Tuning a nanobody against a Butyricimonas disulfide reductase

The target is a TlpA family protein disulfide reductase from Butyricimonas: MSLSDLKGKYVYIDVWATWCGPCNAEIPHLKKLEEEFEGRNIYFVSISCDDSRNAWERFVQVKQLGGIQLHMGGDKSFMEAIRCKGIPRFMLIDQDGKFLNANMPRPSDGKTLEILNALPGL

The starting binder is a nanobody of 117 residues: EVQLVESGGGLVQPGGSLTLSCAASGFSVSDYYMAWYRQAPGKKRELVAYIFLAGRPAYMKSVKGRFTISRDNAKNSVYLQMNSLRAEDTAVYYCAADDEYTNDYYWGQGTLVTVSS

Predicted starting complex, target first:
């Protein structure tokens, strides 16, 4: 599954890693957003930049993470394309697969819910 | 110095229209996500309209179809066209610039809109 397969809905992207403390602190808030927007015209996609695929897979299973879980596989070209200098990083993509905001507020920020609720067709 | 100055508020009857203006200085409105917020007496400040860098707007549910946010890069200004005004639209309206790197807002001082018969 790739981001291009998700056209037709908005996409809220979380770029994270299992070893990233501030990323992990957002997990319960991201789960809350996923619940708030259940059945609505948005995908929640988490993209891990972990070097170890096994560490990532186990973490996702043990923590029962929701949404769409993807792994970069060590390819840094995605991070460079979005000019990401670090994690956590959050992004918003429109229904046509184009970026609306390449540096969205994190799930724990009240602005995130406000902006998502204001999106047309959501 | 970054400044946002709102204008165009006033007293208007239900069903009427107003255009709010937000003049920016110290930065270009084309480089920021711009927004209008409002705060009614005794209530939290709430998002009314948001305009993304590419010019796509987003609106709170209660104003969709009645309000229009727009950006004029040549005048370095953002506007809120408010039509079909209702008593519940009475509030102080604030212009905000969302810094894409920090996600912190720069705020104007506000302009009062009163919708009353």
């Amino acid at each position: 599954m790739s981001l291009s397969d998700l056209k037709g809905k908005y996409v809220y992207i979380d770029v994270w890693a299992t070893w990233c403390g501030p990323c992990n602190a957002e997990i319960p808030h991201l789960k809350k957003l996923e619940e708030e927007f259940e059945g609505r015209n948005i995908y929640f996609v988490s993209i891990s930049c972990d070097d170890s695929r096994n560490a990532w897979e186990r973490f996702v299973q043990v923590k029962q993470l929701g949404g769409i879980q993807l792994h970069m596989g060590g390819d840094k070209s995605f991070m460079e394309a979005i000019r990401c200098k670090g994690i956590p990083r959050f992004m918003l993509i429109d229904q046509d697969g184009k970026f609306l905001n390449a540096n969205m507020p994190r799930p724990s920020d009240g602005k995130t819910l406000e902006i998502l609720n204001a999106l047309p067709g959501l | 110095e970054v400044q946002l100055v709102e204008s165009g508020g006033g007293l208007v009857q239900p069903g009427g229209s107003l255009t709010l203006s937000c003049a920016a200085s110290g930065f270009s409105v084309s480089d920021y996500y711009m927004a209008w917020y409002r705060q009614a007496p005794g209530k939290k400040r709430e998002l009314v309209a948001y305009i993304f860098l590419a010019g796509r707007p987003a609106y709170m549910k209660s104003v969709k179809g009645r309000f229009t946010i727009s950006r004029d890069n040549a005048k370095n200004s953002v506007y809120l066209q408010m039509n079909s005004l209702r008593a519940e639209d009475t509030a102080v309206y604030y212009c905000a610039a969302d810094d894409e790197y920090t996600n912190d807002y720069y705020w104007g001082q506000g302009t009062l809109v009163t919708v009353s018969s």

The site lies near the target's C-terminus. The nanobody's CDR1 and CDR3 meet a target loop running from Leu100 to Pro105, while CDR2 covers a hydrophobic patch that includes target Leu92, Leu100, Ile115 and Leu119. Target Lys111 and Glu114, on a helix, face CDR3 and the framework respectively.

Numbering is sequential along each chain and follows no antibody scheme. All structures and binding outcomes here are computed, not measured. Each variant is compared with its parent, the best design so far.

Binder Arg56 forms a salt bridge with target Asp94 and rests on Leu100, while binder Tyr105 lies against target Lys111. Does changing arginine 56 to tyrosine and tyrosine 105 to glutamate cost us anything? Yes, predicted binding falls, and the starting design remains the parent. The variant cannot be placed reliably on the target, so neither change can be singled out.

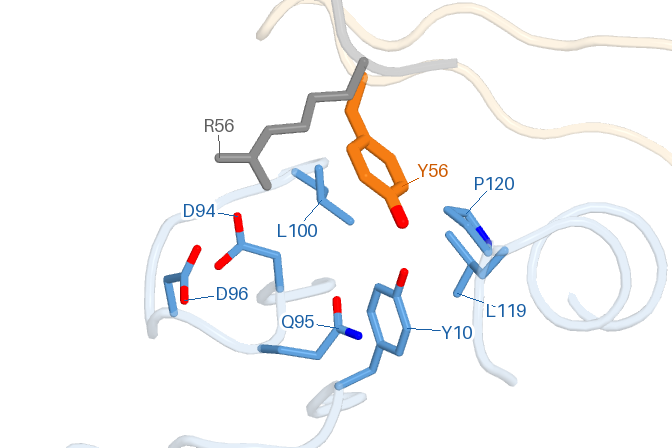
Arginine 56 to tyrosine, overlaid on the parent's pose near target Asp94 and Leu100, with the old side chain gray, the new one orange and target residues blue. The close-ups each come from a single predicted structure, whose polar contacts are dashed; the text follows the consensus of the predictions, so the two can differ.

Binder Tyr33 leans on target Asn101 and hydrogen bonds to it. Rank tyrosine 33 to histidine against the parent: which binds more strongly? The variant is predicted to be far stronger and becomes the parent. His33 keeps the same contacts, binder Glu100 now touches target Asn101, and the backbone of binder Tyr101 bonds to target Asn103, although binder Asp98 loses its salt bridge to target Lys111. The smaller polar ring may let CDR3 settle against the target loop.

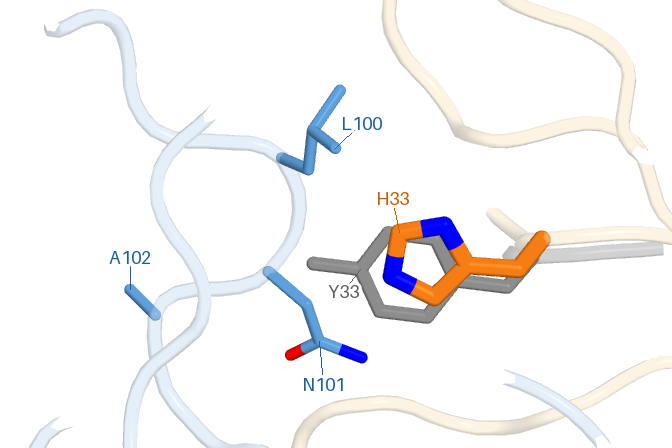
Tyrosine 33 to histidine, beside target Leu100, Asn101 and Ala102.

Binder Asn103 hydrogen bonds to the backbone of the target's own Asn103, sits against target Pro105, and bonds through its backbone to target Lys111. After changing asparagine 103 to serine, does the nanobody bind more or less avidly? Less avidly, the prediction suggests. Serine only grazes target Asn103, Met104 and Lys111, probably because it is too short to replace the amide.

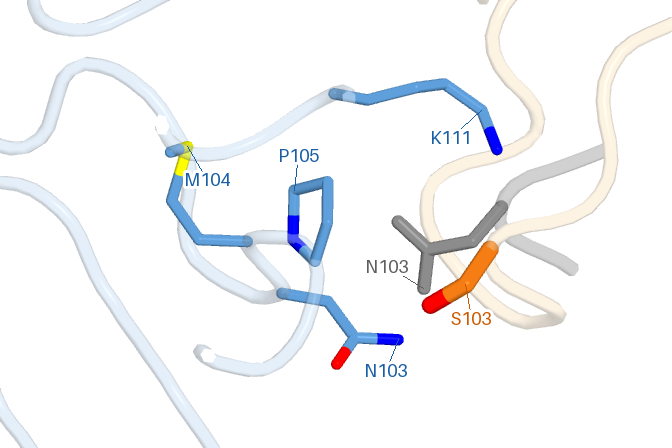
Binder asparagine 103 to serine, with target Asn103, Met104, Pro105 and Lys111.

Binder Tyr101 engages target Asn103 through a backbone hydrogen bond. Could tyrosine 101 to alanine boost binding? Yes, it is predicted to, and the change is carried forward. Ala101 makes the same bond, which needs no ring. Shedding unused bulk may help CDR3 fit, but the contacts do not explain the gain.

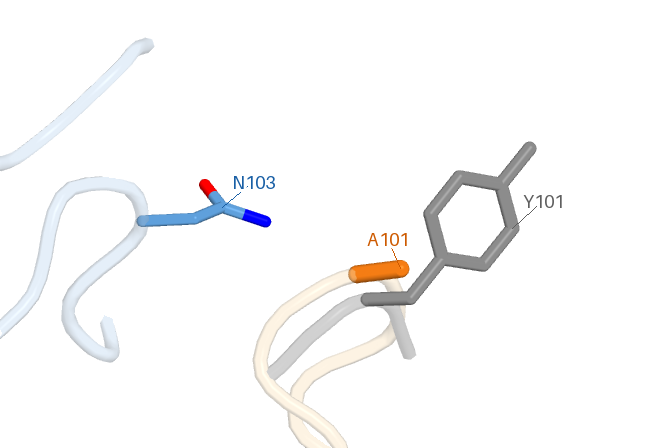
Tyrosine 101 to alanine, next to target Asn103.

Binder Ala58 nestles against target Ala118. If we can afford only variants that improve binding, does alanine 58 to tryptophan qualify? It doesn't; computed binding drops sharply. No dependable bound arrangement emerges, and a plausible reason is that an indole cannot fit where two alanines meet.

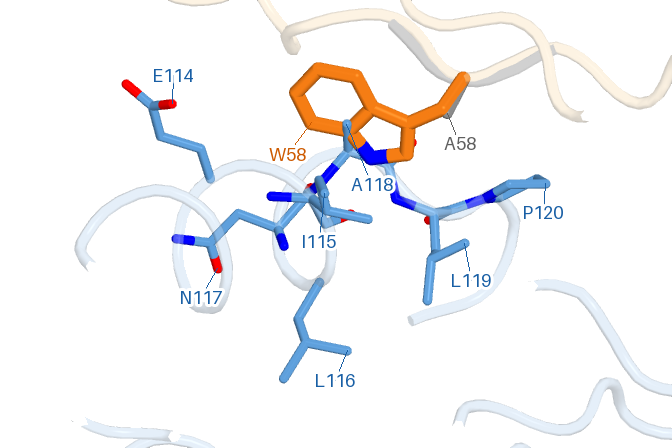
Alanine 58 to tryptophan, overlaid on the parent's pose beside target residues Glu114 to Pro120.

Binder Leu53 has no lasting contact with the target. Binder Arg56 now hydrogen bonds to target Tyr10 and Gln95, pairs with Asp94, and touches Leu100 and Pro120. Does changing leucine 53 to isoleucine and arginine 56 to glutamine cost us anything? No, predicted binding improves, and both changes enter the parent. Ile53 stays off the target, and Gln56 retains only the contact with target Leu100. Arginine's polar bonds may not have repaid the cost of removing water from them, but the contacts offer no clear explanation, and neither change can take sole credit.

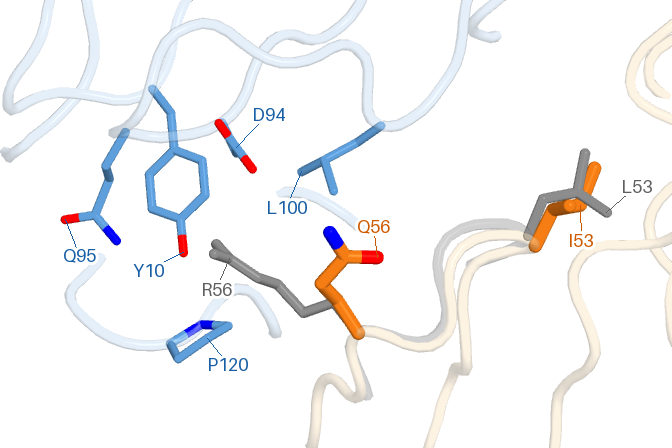
Arginine 56 to glutamine and leucine 53 to isoleucine, with target Tyr10, Asp94, Gln95, Leu100 and Pro120.

Binder His33 touches and hydrogen bonds to target Asn101, whereas binder Ala54 has no regular partner. Rank histidine 33 to arginine plus alanine 54 to threonine against the parent: which binds more strongly? The parent does, in the prediction. Arg33 keeps the Asn101 contacts and reaches the backbone of target Asn103, and Thr54 meets target Leu100. Binder Phe52 gains contact with target Asn101 as binder Glu100 loses it. The long arginine may disturb CDR3, though threonine could also be responsible.

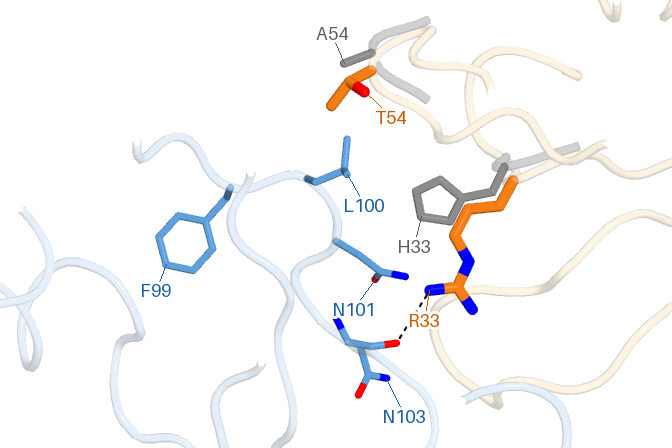
Histidine 33 to arginine and alanine 54 to threonine, with target Phe99, Leu100, Asn101 and Asn103.

Binder Ser28, in CDR1, makes no persistent target contact. After changing serine 28 to threonine, does the nanobody bind more or less avidly? Apparently neither; modelled binding is about the same, and Ser28 stays. Threonine is also clear of the target, so its extra methyl presumably has nothing to engage.

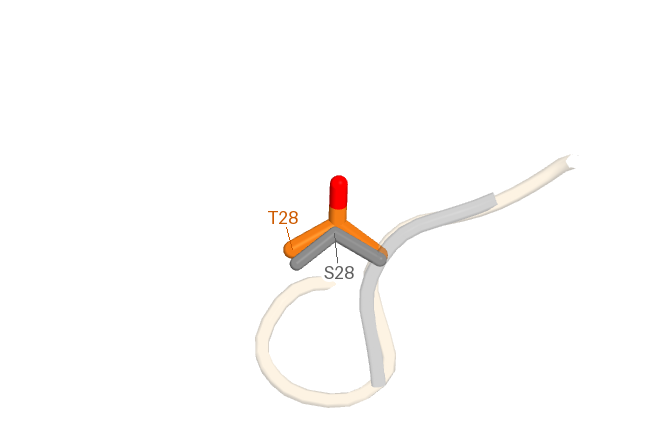
Serine 28 to threonine, with no target residue near enough to draw.

Binder Tyr50 rests on target Ile115. Could tyrosine 50 to tryptophan boost binding? No, it is expected to reduce it. Trp50 still covers Ile115, but the hydrogen bonds from binder Tyr37 to target Glu114 and from the binder's Asn103 backbone to target Lys111 disappear. The larger ring may shift how the nanobody sits on the helix.

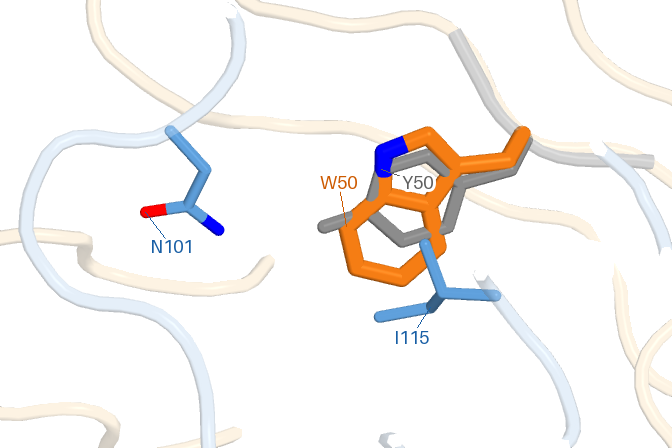
Tyrosine 50 to tryptophan, with target Asn101 and Ile115.

Binder His33 offers target Asn101 both a ring and a hydrogen bond. With a budget only for improvements, does histidine 33 to methionine qualify? It doesn't; predicted binding goes down. Met33 scarcely reaches Asn101, and binder Ala101 loses its backbone bond to target Asn103. Binder Glu100 gains a bond to that residue's backbone, and binder Asp98 regains its salt bridge to target Lys111. These gains seem not to make up for losing a compact polar partner for Asn101.

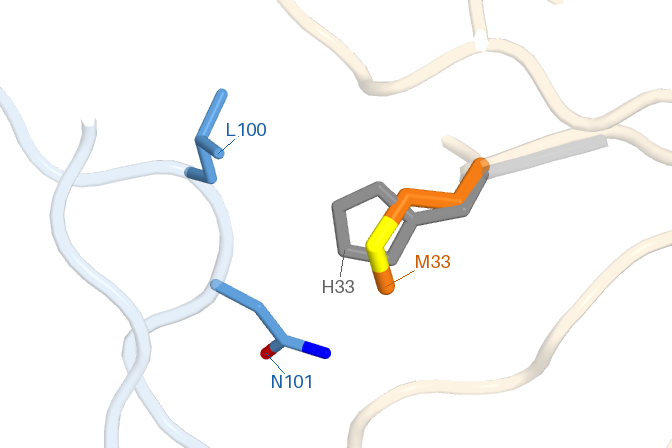
Histidine 33 to methionine, beside target Leu100 and Asn101.

Binder Tyr59 bonds backbone to backbone with target Ala118, and binder Asn103 contacts target Asn103, Pro105 and Lys111. Does changing tyrosine 59 to leucine and asparagine 103 to tyrosine cost us anything? Yes, computed binding weakens. Leu59 preserves the backbone bond, while Tyr103 spreads over target Asn103, Met104 and Pro105 with added hydrogen bonds. Other polar contacts appear, including one from binder Lys64 to the backbone of target Leu119, but binder Ala101 loses its bond to target Asn103. The bulky tyrosine may displace CDR3, or Tyr59 may support the nanobody's own structure; the richer contacts do not explain the loss.

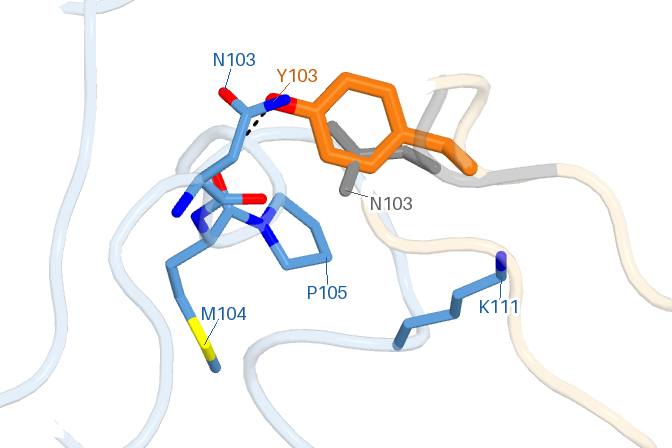
Binder asparagine 103 to tyrosine, with target Asn103, Met104, Pro105 and Lys111.

In the parent, binder Asp98 only brushes target Ile115. Rank aspartate 98 to asparagine against it: which binds more strongly? Neither; they are predicted to be about equivalent, and Asp98 stays. Asn98 grazes target Asn101, so the charge here seems dispensable. Binder Tyr37 and Asn103 lose their bonds to target Glu114 and Lys111, perhaps offset by new ones from the binder's Leu47 backbone to target Glu114 and from binder Asn103 to the backbone of target Met104.

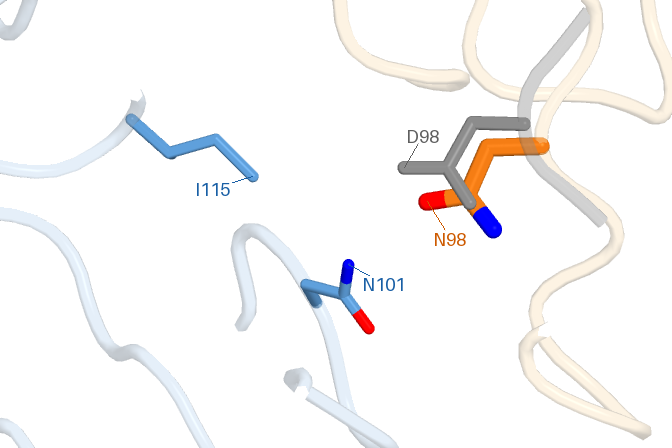
Aspartate 98 to asparagine, with target Asn101 and Ile115.

Binder Ala54 has no consistent contact with the target. After changing alanine 54 to asparagine, is binding more or less avid? Neither, by the prediction, so the parent stands. Asn54 skims target Phe99 and Leu100, probably too lightly to matter.

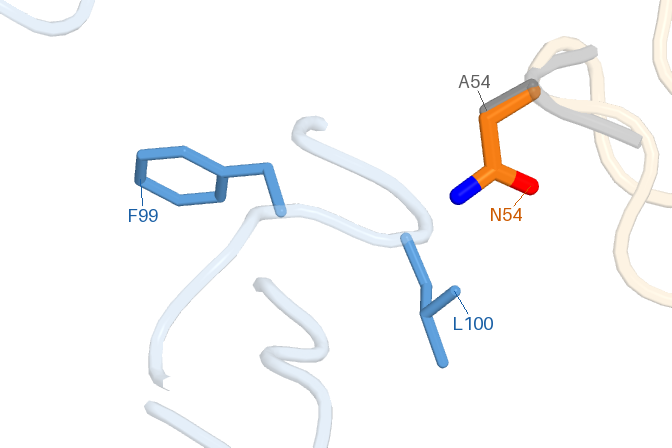
Alanine 54 to asparagine, near target Phe99 and Leu100.

Binder Pro57 makes only glancing contact with target Pro120. Could proline 57 to phenylalanine boost binding? No, binding is expected to stay level, and the change is not kept. Phe57 is just as marginal, although binder Ala58 now touches target Leu119. The ring appears to find little surface to bury against.

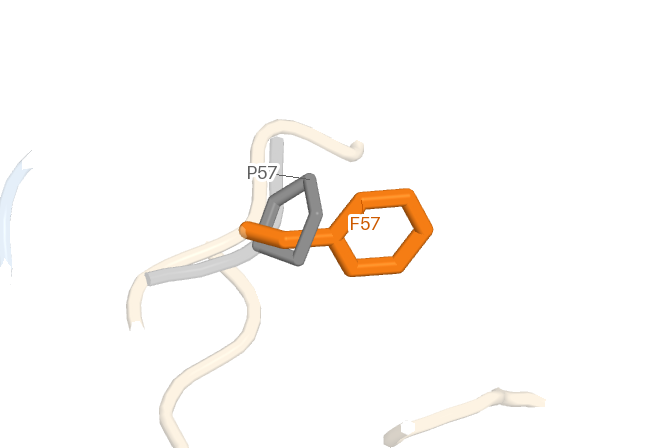
Proline 57 to phenylalanine, with no target residue close enough to show.

Binder Tyr50 lies on target Ile115. Binder Glu100 lies along target Asn101 and Asn103, bonding to the backbone of target Ala102 and, through its own backbone, to target Asn103. If only improvements are affordable, does tyrosine 50 to isoleucine with glutamate 100 to aspartate qualify? It doesn't; modelled binding declines. Ile50 loses touch with the target, and Asp100 bonds to target Asn103 but gives up the packing and the Ala102 bond. Binder Phe52 also leaves target Leu92, and binder Tyr37 and Asn103 lose hydrogen bonds. Both replacements may lack the necessary reach, though their effects cannot be separated.

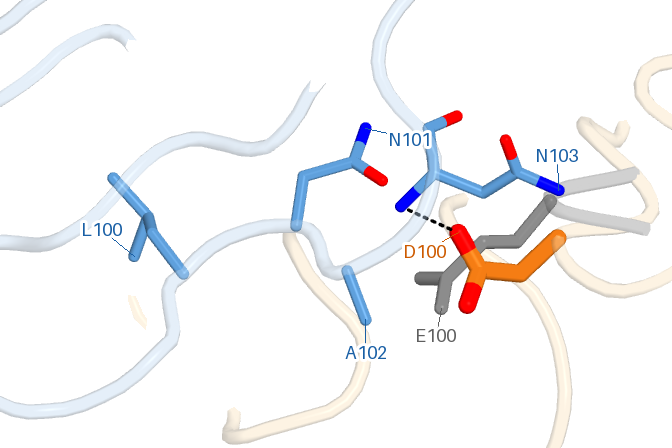
Glutamate 100 to aspartate, with target Leu100, Asn101, Ala102 and Asn103.

Binder Tyr50 and Ala58 meet target Ile115 and Ala118 respectively. Does changing tyrosine 50 to phenylalanine and alanine 58 to serine cost us anything? Yes, the predicted loss is large. Both new residues keep those partners, while binder Tyr37 and Asn103 lose their bonds to target Glu114 and Lys111. The Asn98 variant loses the same bonds without a predicted penalty, so they are an incomplete explanation. Removing the hydroxyl at 50, adding one to a snug nonpolar contact at 58, or both may be responsible.

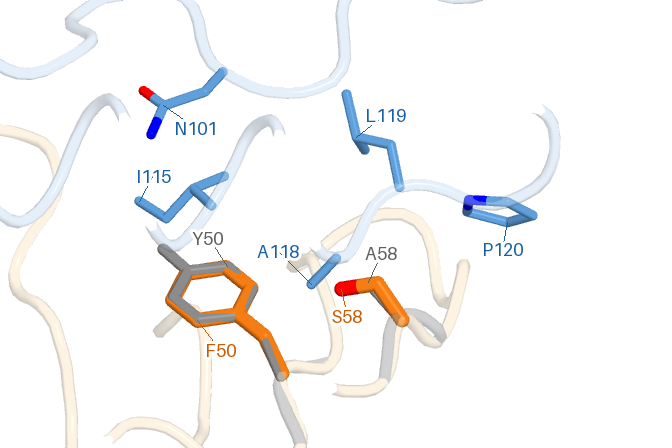
Alanine 58 to serine and tyrosine 50 to phenylalanine, with target Asn101, Ile115 and Ala118.

Binder Phe52 sits among target Leu92, Leu100, Ile115 and Leu119, and binder Gln56 touches Leu100. Rank phenylalanine 52 to methionine plus glutamine 56 to leucine against the parent: which binds more strongly? The parent is predicted to. Met52 reaches only target Leu100, while Leu56 contacts Leu100 and Pro120. Poorer coverage of the hydrophobic patch is a likely reason, although neither change is tested alone.

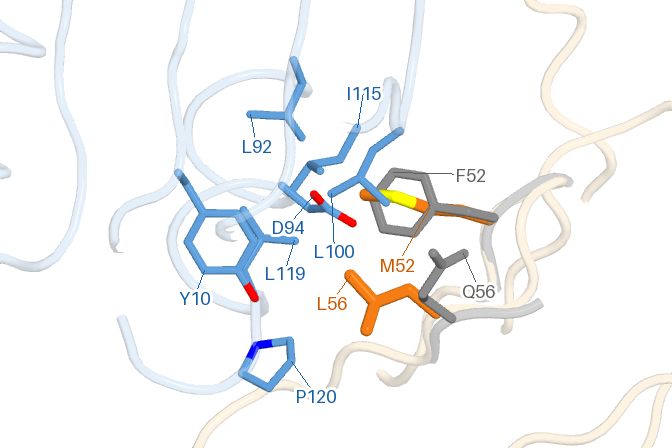
Phenylalanine 52 to methionine and glutamine 56 to leucine, with target Leu92, Leu100, Ile115, Leu119 and Pro120.

Binder His33 hydrogen bonds to target Asn101, and binder Asp98 lightly touches target Ile115. After changing histidine 33 to tyrosine and aspartate 98 to asparagine, does the nanobody bind more or less avidly? Far less avidly, the prediction says. Tyr33 still leans on Asn101 but bonds to the backbone of target Ala102 instead. Binder Tyr50 and Phe52 pick up contacts with Asn101, binder Glu100 stops lying against target Asn101 and Asn103, and binder Tyr37 loses its bond to target Glu114. Since Asn98 alone is about neutral, tyrosine is the likely cause, perhaps by crowding Glu100 off the loop.

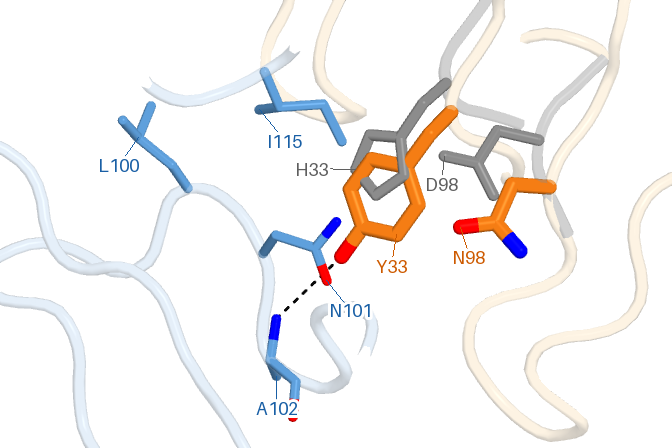
Histidine 33 to tyrosine and aspartate 98 to asparagine, with target Leu100, Asn101, Ala102 and Ile115.

Binder Asn103 bonds to the target's Asn103 backbone and to Lys111, and rests on Pro105. Could asparagine 103 to aspartate boost binding? No, it is predicted to reduce it greatly. Asp103 merely brushes target Arg106 and Lys111. Binder Tyr37 and Ala101 lose their hydrogen bonds, and binder Phe52 leaves target Ile115. Aspartate has nearly the same shape, but its charged side chain cannot donate a hydrogen bond, which the target backbone probably requires here.

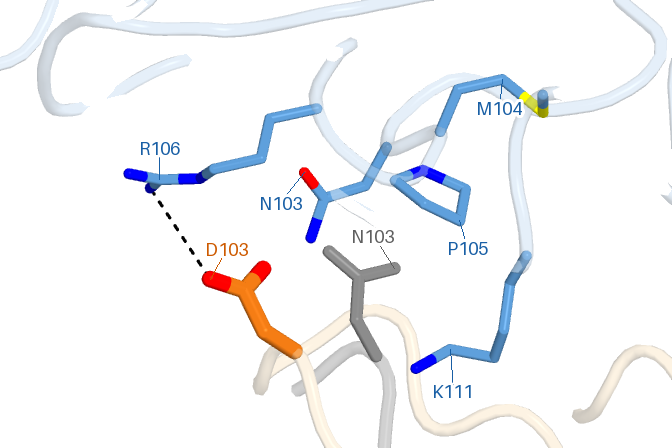
Binder asparagine 103 to aspartate, with target Asn103, Met104, Pro105, Arg106 and Lys111.

The best design carries tyrosine 33 to histidine, leucine 53 to isoleucine, arginine 56 to glutamine and tyrosine 101 to alanine. It is predicted to bind far better than the start, with moderate confidence in the modelled interface. Its sequence is: EVQLVESGGGLVQPGGSLTLSCAASGFSVSDYHMAWYRQAPGKKRELVAYIFIAGQPAYMKSVKGRFTISRDNAKNSVYLQMNSLRAEDTAVYYCAADDEATNDYYWGQGTLVTVSS

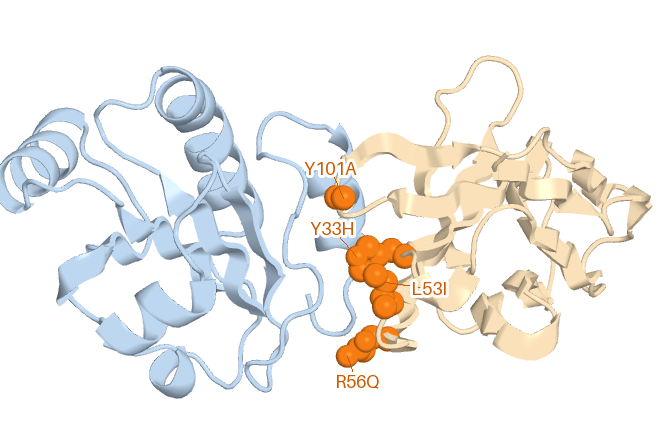
The whole final complex, with the target pale blue, the binder pale orange and the side chains that differ from the start as orange spheres.

Along the target loop from Asn101 to Pro105, the predictions favor polar side chains of a particular size. Binder position 33 does best with histidine against target Asn101, and binder position 103 with asparagine, whose amide reaches the target backbone. Binder Glu100 lies along the same loop, while binder position 101 bonds through its backbone and does better as alanine than as tyrosine.

On the hydrophobic patch and helix, the predictions favor keeping the binder's aromatic Phe52 and Tyr50, with a small Ala58 opposite target Ala118. Binder Tyr37, Leu47, Tyr105 and the Tyr59 backbone complete the contact with the helix. Neutral Gln56, together with Ile53, is preferred to the starting pair, and salt bridges to target Asp94 and Lys111 appear unnecessary.

The predictions argue against tyrosine or methionine at binder position 33, tryptophan at 50 or 58, serine or aspartate at 103, and the combination of Phe50 with Ser58. The single changes tried at 28, 54, 57 and 98 make little difference. Extra contacts alone are a poor guide here, since the predicted gains all come from variants that trim a large side chain while leaving the central contacts in place.